Fitting a nanobody to a Kribbella DUF4241 protein

The target is a DUF4241 domain-containing protein from Kribbella, possibly a single domain of the full protein.

Target sequence: MSFDEWLDAEELLEQGAQHRWPERDVSTLEVVEVCHLDLATGRVVAVDPAYFHSFEDARPVVAEVAPGTYPVLLSVVAWPSTEESHRDSRAVTAATLKISDAPVARWEWLDERADGTVLGVGVDAGTACFYDASQRESLALLSEDEDRVEAALFEAADAGFAAVPDASGGTAAVFIGCGMGDGFYPIRIGRDASDRVAMVMIDLELLNHSTGRVDPASNRT

Starting nanobody: QVQLVESGGGLVQAGGSLRLSCAASGRSFDHYNMGWFRQAPGKERESVAAITNILFIKHYADSVKGRFTISRDNSKNTVYLQMNSLKPEDTAVYYCAATRSFDVEKEEYYIYWGQGTQVTVSS

Here is the predicted structure of the unmutated complex.
Amino acid sequence: MSFDEWLDAEELLEQGAQHRWPERDVSTLEVVEVCHLDLATGRVVAVDPAYFHSFEDARPVVAEVAPGTYPVLLSVVAWPSTEESHRDSRAVTAATLKISDAPVARWEWLDERADGTVLGVGVDAGTACFYDASQRESLALLSEDEDRVEAALFEAADAGFAAVPDASGGTAAVFIGCGMGDGFYPIRIGRDASDRVAMVMIDLELLNHSTGRVDPASNRT
Amino acid sequence: QVQLVESGGGLVQAGGSLRLSCAASGRSFDHYNMGWFRQAPGKERESVAAITNILFIKHYADSVKGRFTISRDNSKNTVYLQMNSLKPEDTAVYYCAATRSFDVEKEEYYIYWGQGTQVTVSS
Repeated sequence: MSFDEWLDAEELLEQGAQHRWPERDVSTLEVVEVCHLDLATGRVVAVDPAYFHSFEDARPVVAEVAPGTYPVLLSVVAWPSTEESHRDSRAVTAATLKISDAPVARWEWLDERADGTVLGVGVDAGTACFYDASQRESLALLSEDEDRVEAALFEAADAGFAAVPDASGGTAAVFIGCGMGDGFYPIRIGRDASDRVAMVMIDLELLNHSTGRVDPASNRT
Repeated sequence: QVQLVESGGGLVQAGGSLRLSCAASGRSFDHYNMGWFRQAPGKERESVAAITNILFIKHYADSVKGRFTISRDNSKNTVYLQMNSLKPEDTAVYYCAATRSFDVEKEEYYIYWGQGTQVTVSS
């Protein structure tokens, strides 16, 4: 299937937008800054944390940006909660690394090829993450502590994210709970008018299963 | 770690109904997609029905579509299979299983399995 049928990236960032579903009540989209990520070299990697042990640490850098500390945004689909459904009333549909405040002039799929294939995150532990390429060895060492990794994976699945500290007290990695579970999730790059990276987004697919937008004017009181 | 226990199997006449339950132990039940599989004597195990977490998207084998209904209650850590208009060819051991994969029809992606419950449909 072509990703051309997926929602525009802007729709994943539209705070307060409401959507219909085949089997659920109308949802509200919440865009939340959940933490900051330290990019000591500015070389962004996105991967399932289950692969931290892999000797194939030459995972593609998905973006190169200026070194710095950048906000991580979650796009959260929120349904009305009840006692029976409060545990499953929220799920992450996108995770976005915000590189600058410049308006995004265009979005593109990362490394889109002529056959429609793109780069993304293969997820086998229900979790994706962002980190700076310089954190590879420290995260590989962290992953030897299986209890600590399992706790971080559970926290990400339960709360939507988990920030993993480095030795200096900064954030070495941000784990993202994939509400759709295991699968392949493409990356979108948002570029400003000068063609510089403004946003790096993992599209977690969830909102594409909605059946339509609710017109805000029709819901006004 | 999740343990799955099926119940509700038994002997029923053709045209009858049964409701299978699968109780899960553990707080992480609501992190998994759930499936029902069956294995008749001398046959390979096959997917019967599945339900995703979060979106509650349902999948059914063609042979049971319109007769079987899958549902889940995350507050009770339970998944159900309502089987109506039962036929002798529905006779099998029925297994509940859990996966993190969105590809819920592929048996190889299921990581936790129950012990099974026998369903026998007499003519």

The site on the target combines nonpolar residues, including Trp21, Trp79, Met180 and Leu206, with charged ones such as Arg24, Arg87, Asp88, Glu150 and Asp182. Numbering runs sequentially along each chain and follows no antibody scheme.

Every structure and outcome here is computed, with no binding measurement behind it. Each nanobody mutant is built from, and compared with, the best design so far, called the incumbent.

Problem: What happens on changing isoleucine 54 to valine in CDR2 and serine 101 to lysine in CDR3?

Solution: The mutations are predicted to stabilize the complex, and both are kept. The starting nanobody has no reliable placement. Now Val54 rests against target Trp79, Ala91 and Leu206, with a backbone hydrogen bond to Arg24, while Lys101 forms a salt bridge with target Asp124 and touches Asp182. Either the nonpolar fit or the charge pairing could be responsible.

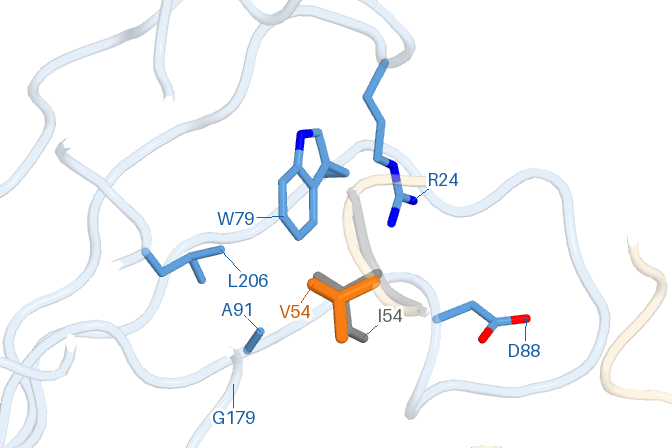
Isoleucine 54 (gray) to valine (orange), with target residues including Arg24, Trp79, Ala91 and Leu206 in blue. Each close-up shows one of several predicted models, with close polar atoms joined by dashes; the text follows the consensus of the predictions, so the two can differ.

Problem: What about leucine 55 to valine in CDR2, with lysine 101 to tyrosine?

Solution: This mutant is predicted to destabilize the complex greatly, and it cannot be placed reliably. In the incumbent, Leu55 nestles among target Trp21, Trp79, Leu206 and His209. Valine may be too short for that cluster, and tyrosine lacks the charge for lysine's salt bridge.

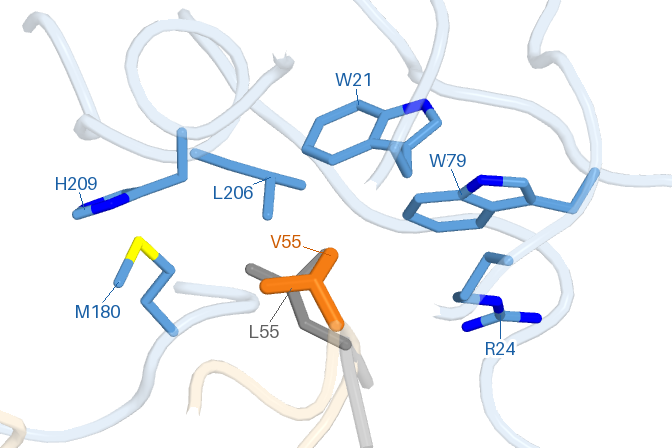
Leucine 55 to valine, beside target Trp21, Trp79, Leu206 and His209.

Problem: How does aspartate 30 to glutamate in CDR1 fare with phenylalanine 56 to isoleucine in CDR2?

Solution: Strong destabilization is predicted. The incumbent's Asp30 pairs with target Arg87, and its Phe56 lies against target Arg24 and Asp88. The mutant's position is uncertain, but a longer acid might misalign the salt bridge, and isoleucine offers arginine no flat ring.

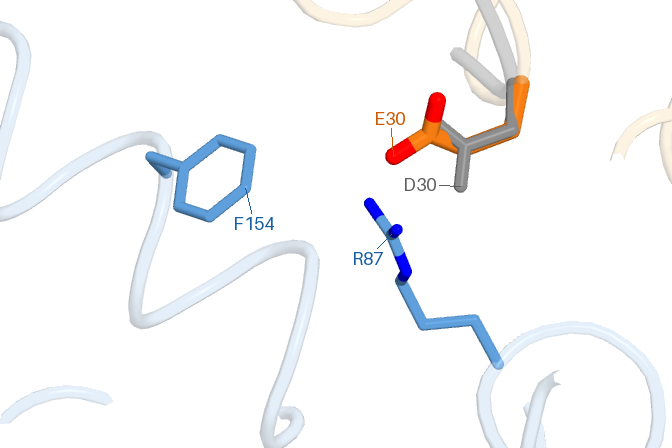
Aspartate 30 to glutamate, overlaid on the incumbent's pose near target Arg87 and Phe154.

Problem: What follows from returning valine 54 to isoleucine while changing phenylalanine 102 to tryptophan in CDR3?

Solution: Predicted stability is essentially unchanged, so the incumbent stays. Ile54 makes the same contacts as valine. Phe102 touches target Met180 and His209, whereas Trp102 keeps only Met180. Since isoleucine is tolerated here, Lys101 may explain the earlier gain, although no mutant isolates it.

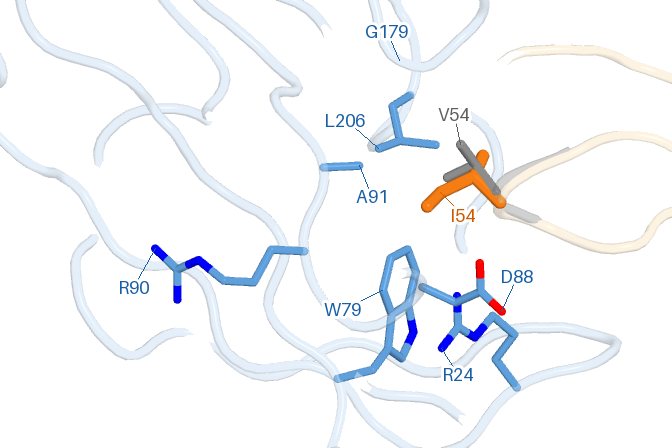
Valine 54 to isoleucine, among target Arg24, Trp79, Ala91 and Leu206.

Problem: What do leucine 55 to alanine and isoleucine 57 to valine do in CDR2?

Solution: They are predicted to destabilize the complex severely, leaving no dependable binding geometry. Ile57 only grazes target Glu23 in the incumbent, so the likelier cause is removing most of the leucine side chain that meets the target's tryptophans.

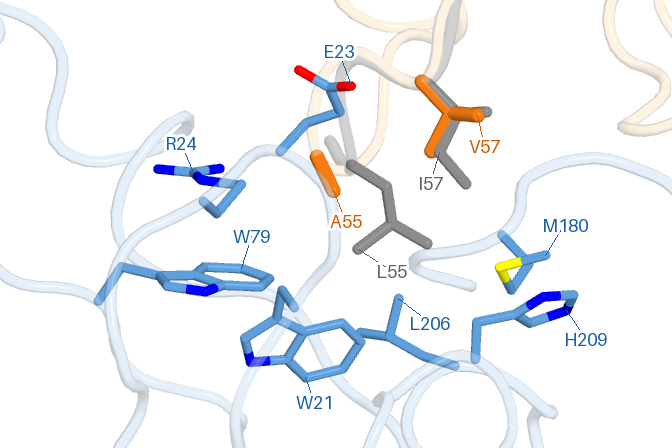
Leucine 55 to alanine and isoleucine 57 to valine, overlaid on the incumbent's pose near target Trp21, Glu23 and Trp79.

Problem: How does the complex respond to phenylalanine 56 to valine plus phenylalanine 102 to glutamate?

Solution: A large destabilization is predicted, with no convincing arrangement of the partners. The rings that meet target Arg24 and Met180 are both gone, and putting a charge against nonpolar methionine may add to the cost.

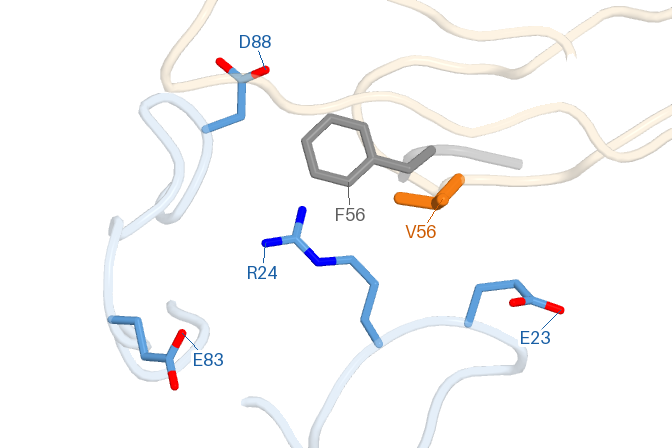
Phenylalanine 56 to valine, with target Glu23, Arg24, Glu83 and Asp88.

Problem: What comes of isoleucine 57 to leucine together with arginine 100 to leucine in CDR3?

Solution: The pair is predicted to destabilize the complex, and the docking becomes uncertain. The incumbent's Arg100 makes a salt bridge and a backbone-to-backbone hydrogen bond with target Asp182, touches Ala125 and hydrogen-bonds to the backbone of Asp124. Leucine may suit this polar patch poorly, though the mutation at 57 could also matter.

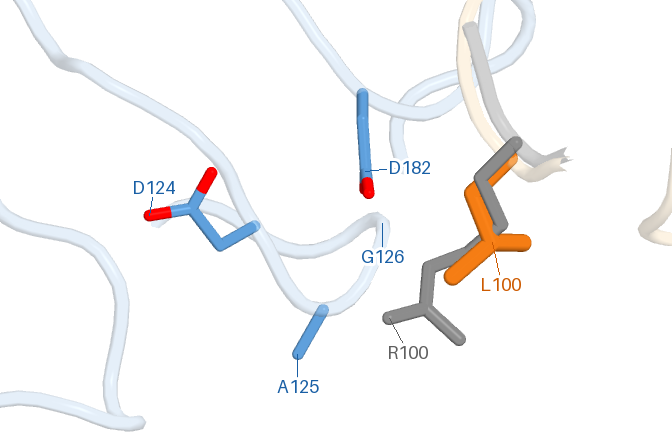
Arginine 100 to leucine, near target Asp124, Ala125 and Asp182.

Problem: And histidine 31 to glycine in CDR1, with arginine 100 to glutamate?

Solution: These are predicted to destabilize the complex sharply, and no clear binding mode emerges. Glycine removes the side chain that touches target Ala157, while glutamate would probably be repelled by target Asp124 and Asp182.

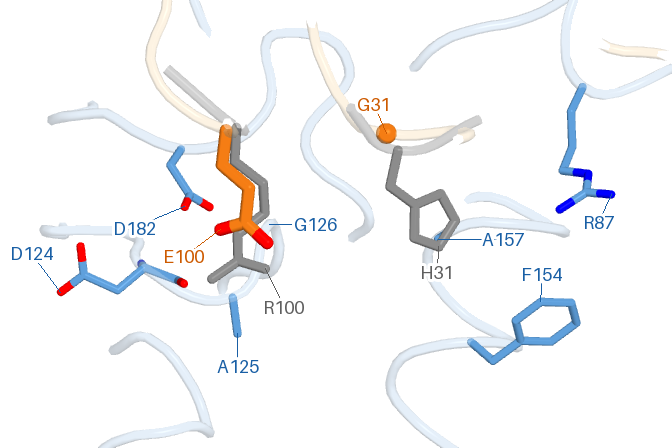
Arginine 100 to glutamate and histidine 31 to glycine, overlaid on the incumbent's pose near target Asp124, Ala157 and Asp182.

Problem: What is the effect of threonine 52 to aspartate in CDR2 with arginine 100 to glycine?

Solution: This mutant is predicted to stabilize the complex and becomes the incumbent. Neither residue at 52 touches the target consistently. Gly100 keeps the backbone hydrogen bond with target Asp182 and loses arginine's other contacts, so the contacts do not explain the gain. The arginine side chain appears dispensable, at least alongside Asp52.

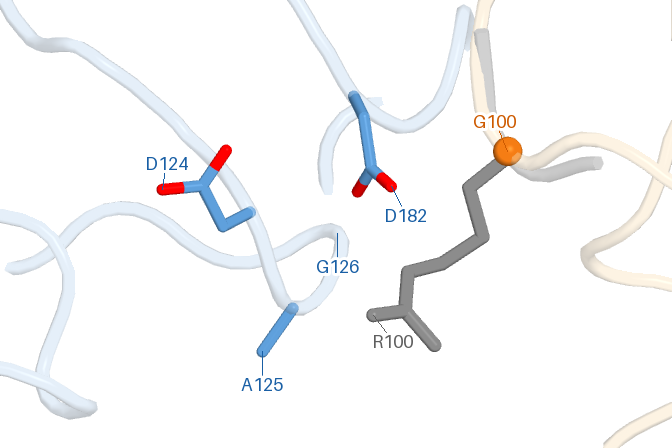
Arginine 100 to glycine, near target Asp124, Ala125 and Asp182.

Problem: Where do phenylalanine 56 to asparagine and phenylalanine 102 to methionine lead?

Solution: They are predicted to destabilize the complex heavily. The incumbent's Phe56 leans on target Arg24, and its Phe102 on target Met180 and His209. The mutant has no trustworthy placement, perhaps because a small amide and a flexible chain cannot replace broad rings.

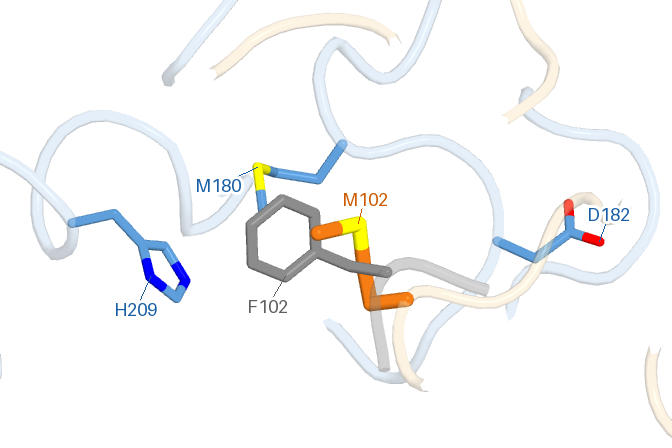
Phenylalanine 102 to methionine, with target Met180, Asp182 and His209.

Problem: What about asparagine 33 to serine in CDR1, with phenylalanine 56 to tryptophan?

Solution: Stabilization is predicted, and both mutations carry forward. Position 33 has no lasting target contact before or after. Trp56 reaches target Asp88 as well as Arg24, suggesting that the larger ring helps, though serine may contribute indirectly. Elsewhere, binder Arg27 gains a salt bridge with target Glu150, and binder Asn53 a hydrogen bond to the backbone of target Met180.

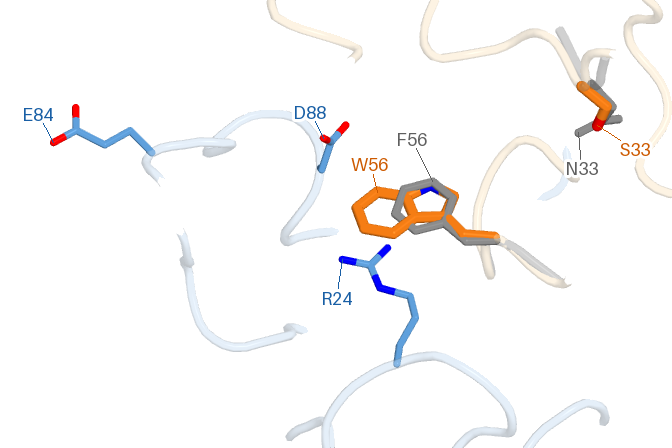
Phenylalanine 56 to tryptophan and asparagine 33 to serine, with target Arg24, Glu84 and Asp88.

Problem: How do leucine 55 to isoleucine and tryptophan 56 to tyrosine compare with the incumbent?

Solution: They are predicted to destabilize the complex greatly. Ile55 keeps target Trp21, Trp79 and His209 but loses Leu206. Tyr56 still meets target Arg24 and hydrogen-bonds to Asp88. Binder Asn53 loses its hydrogen bond, and binder Val54 its contact with target Trp79. Looser CDR2 packing may outweigh the relief of binder Asp30 no longer sitting near the like-charged target Asp88.

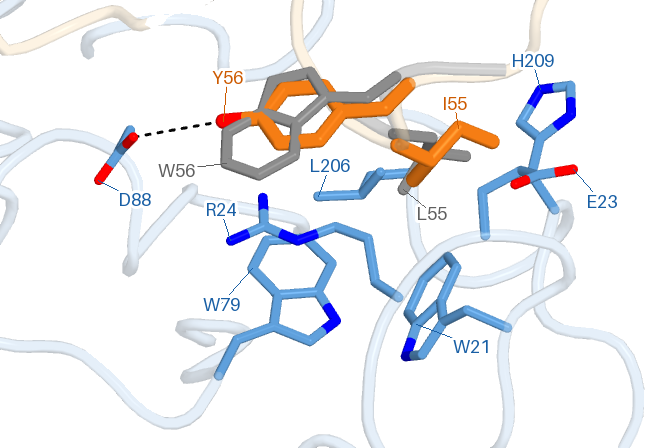
Leucine 55 to isoleucine and tryptophan 56 to tyrosine, among target Trp21, Arg24, Trp79, Asp88 and Leu206.

Problem: What results from histidine 31 to leucine plus phenylalanine 102 to leucine?

Solution: The prediction is a major destabilization, with the nanobody's position unresolved. The incumbent's His31 touches target Ala157 and hydrogen-bonds to its backbone, a bond that leucine's side chain cannot make. Losing the ring against target Met180 and His209 may also hurt.

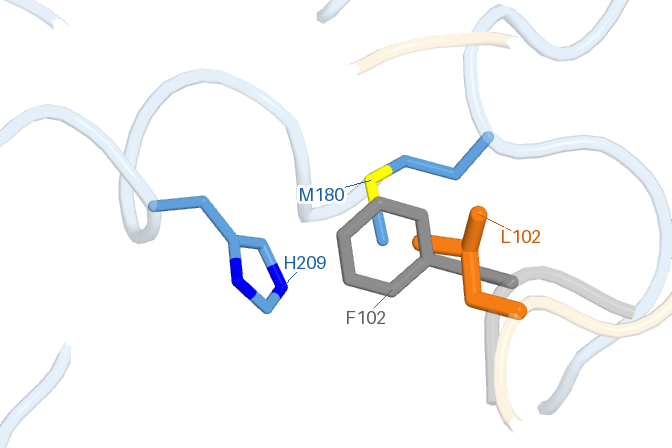
Phenylalanine 102 to leucine, beside target Met180 and His209.

Problem: What if histidine 31 to asparagine accompanies valine 54 to isoleucine?

Solution: This combination is predicted to destabilize the complex. Asn31 only brushes target Arg87 and Ala157, without histidine's hydrogen bond, and Ile54 trades target Met180 for Ala91. Binder Asn53 loses its hydrogen bond, and binder Lys58 its salt bridge with target Glu23. The earlier tolerance of Ile54 points tentatively to position 31.

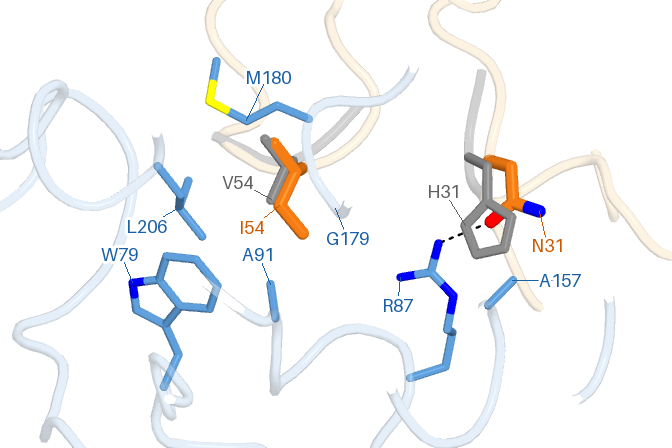
Valine 54 to isoleucine and histidine 31 to asparagine, with target Trp79, Arg87, Ala91, Ala157 and Met180.

Problem: How does arginine 27 to phenylalanine in CDR1 fare with isoleucine 57 to lysine?

Solution: The mutant is predicted to destabilize the complex strongly and finds no secure placement. In the incumbent, Arg27 pairs with target Glu150 and lies against Phe154, while Ile57 rests on target Pro22. Phenylalanine cannot keep the salt bridge, and lysine may be a poor partner for proline's nonpolar ring.

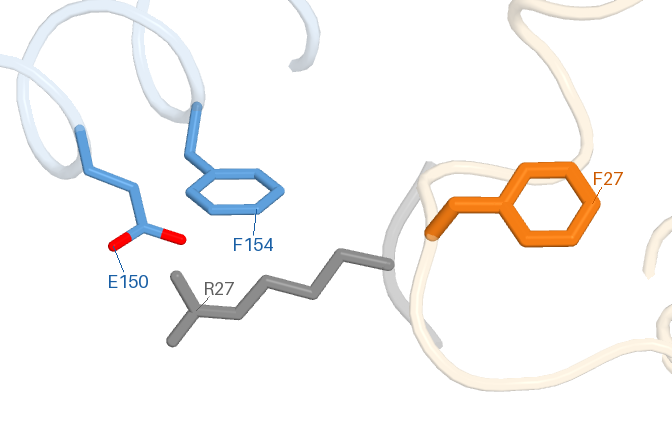
Arginine 27 to phenylalanine, overlaid on the incumbent's pose near target Glu150 and Phe154.

Problem: What happens with isoleucine 57 to leucine and phenylalanine 102 to tryptophan?

Solution: Severe destabilization is predicted. With no reliable model of the mutant complex, the fate of the contacts with target Pro22, Met180 and His209 is unknown. Trp102 is tolerated in an earlier background, whereas both Leu57 mutants lose ground, so isoleucine's shape may matter.

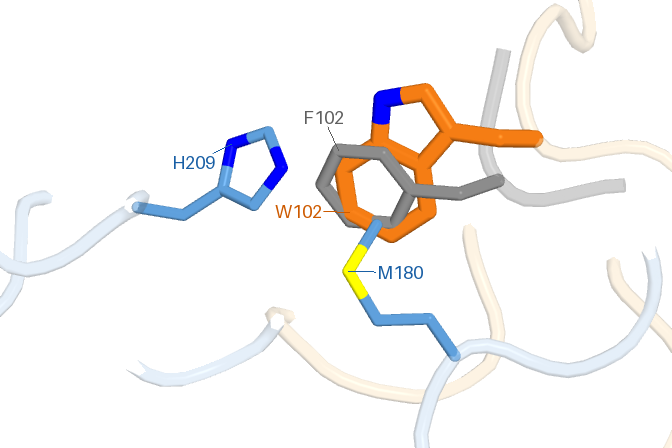
Phenylalanine 102 to tryptophan, beside target Met180 and His209.

Problem: What do leucine 55 to isoleucine and glycine 100 to asparagine do together?

Solution: They are predicted to destabilize the complex by a wide margin. Asn100 keeps the backbone bond with target Asp182 and adds another hydrogen bond, and binder Lys101 gains a salt bridge there. Binder Asp30 also escapes target Asp88. However, Ile55 again misses target Leu206, and the binder loses the Arg27 salt bridge and Asn53 hydrogen bond. New polar contacts apparently fail to offset these losses.

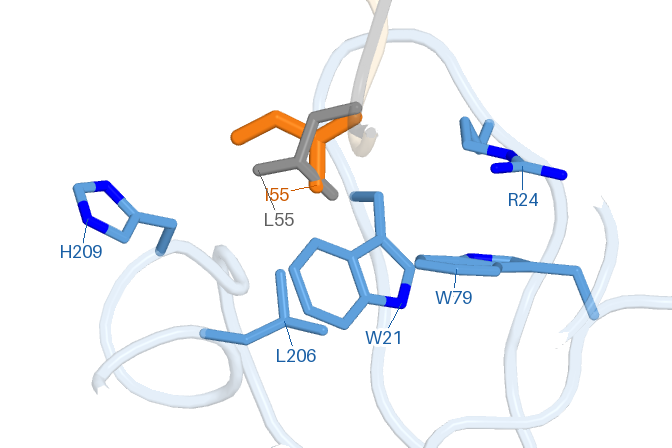
Leucine 55 to isoleucine, among target Trp21, Trp79, Leu206 and His209.

The best design overall carries asparagine 33 to serine, threonine 52 to aspartate, isoleucine 54 to valine, phenylalanine 56 to tryptophan, arginine 100 to glycine and serine 101 to lysine. It is predicted to form a far more stable complex than the starting nanobody, with moderate confidence in the modelled interface.

Final nanobody: QVQLVESGGGLVQAGGSLRLSCAASGRSFDHYSMGWFRQAPGKERESVAAIDNVLWIKHYADSVKGRFTISRDNSKNTVYLQMNSLKPEDTAVYYCAATGKFDVEKEEYYIYWGQGTQVTVSS

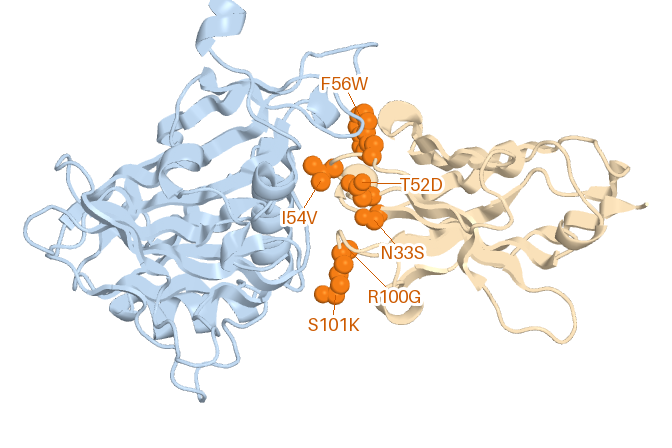
The whole final complex, with the target pale blue, the binder pale orange and side chains that differ from the start as orange spheres.

The predictions favor a binder anchored by nonpolar CDR2 residues: valine at 54 against target Trp79, leucine at 55 reaching both target Trp21 and Leu206, tryptophan at 56 against target Arg24 and Asp88, and isoleucine at 57 beside target Pro22. In CDR3 they favor an aromatic ring at 102, preferably phenylalanine, against target Met180 and His209, and glycine at 100, whose backbone bonds to target Asp182. Lys101 is retained, though it makes no steady contact in the final model.

Around this core, the favored polar pairs join binder Arg27, Asp30 and Lys58 to target Glu150, Arg87 and Glu23, respectively. Binder His31 and Asn53 hydrogen-bond to the target's backbone, and framework Asn74 to target Asp88.

Because the mutations come in pairs, individual preferences remain inferences. With that caution, the predictions argue against shorter or beta-branched residues at 55, nonaromatic residues at 56 or 102, leucine or glutamate at 100, and replacing the binder's Arg27, His31 or Ile57.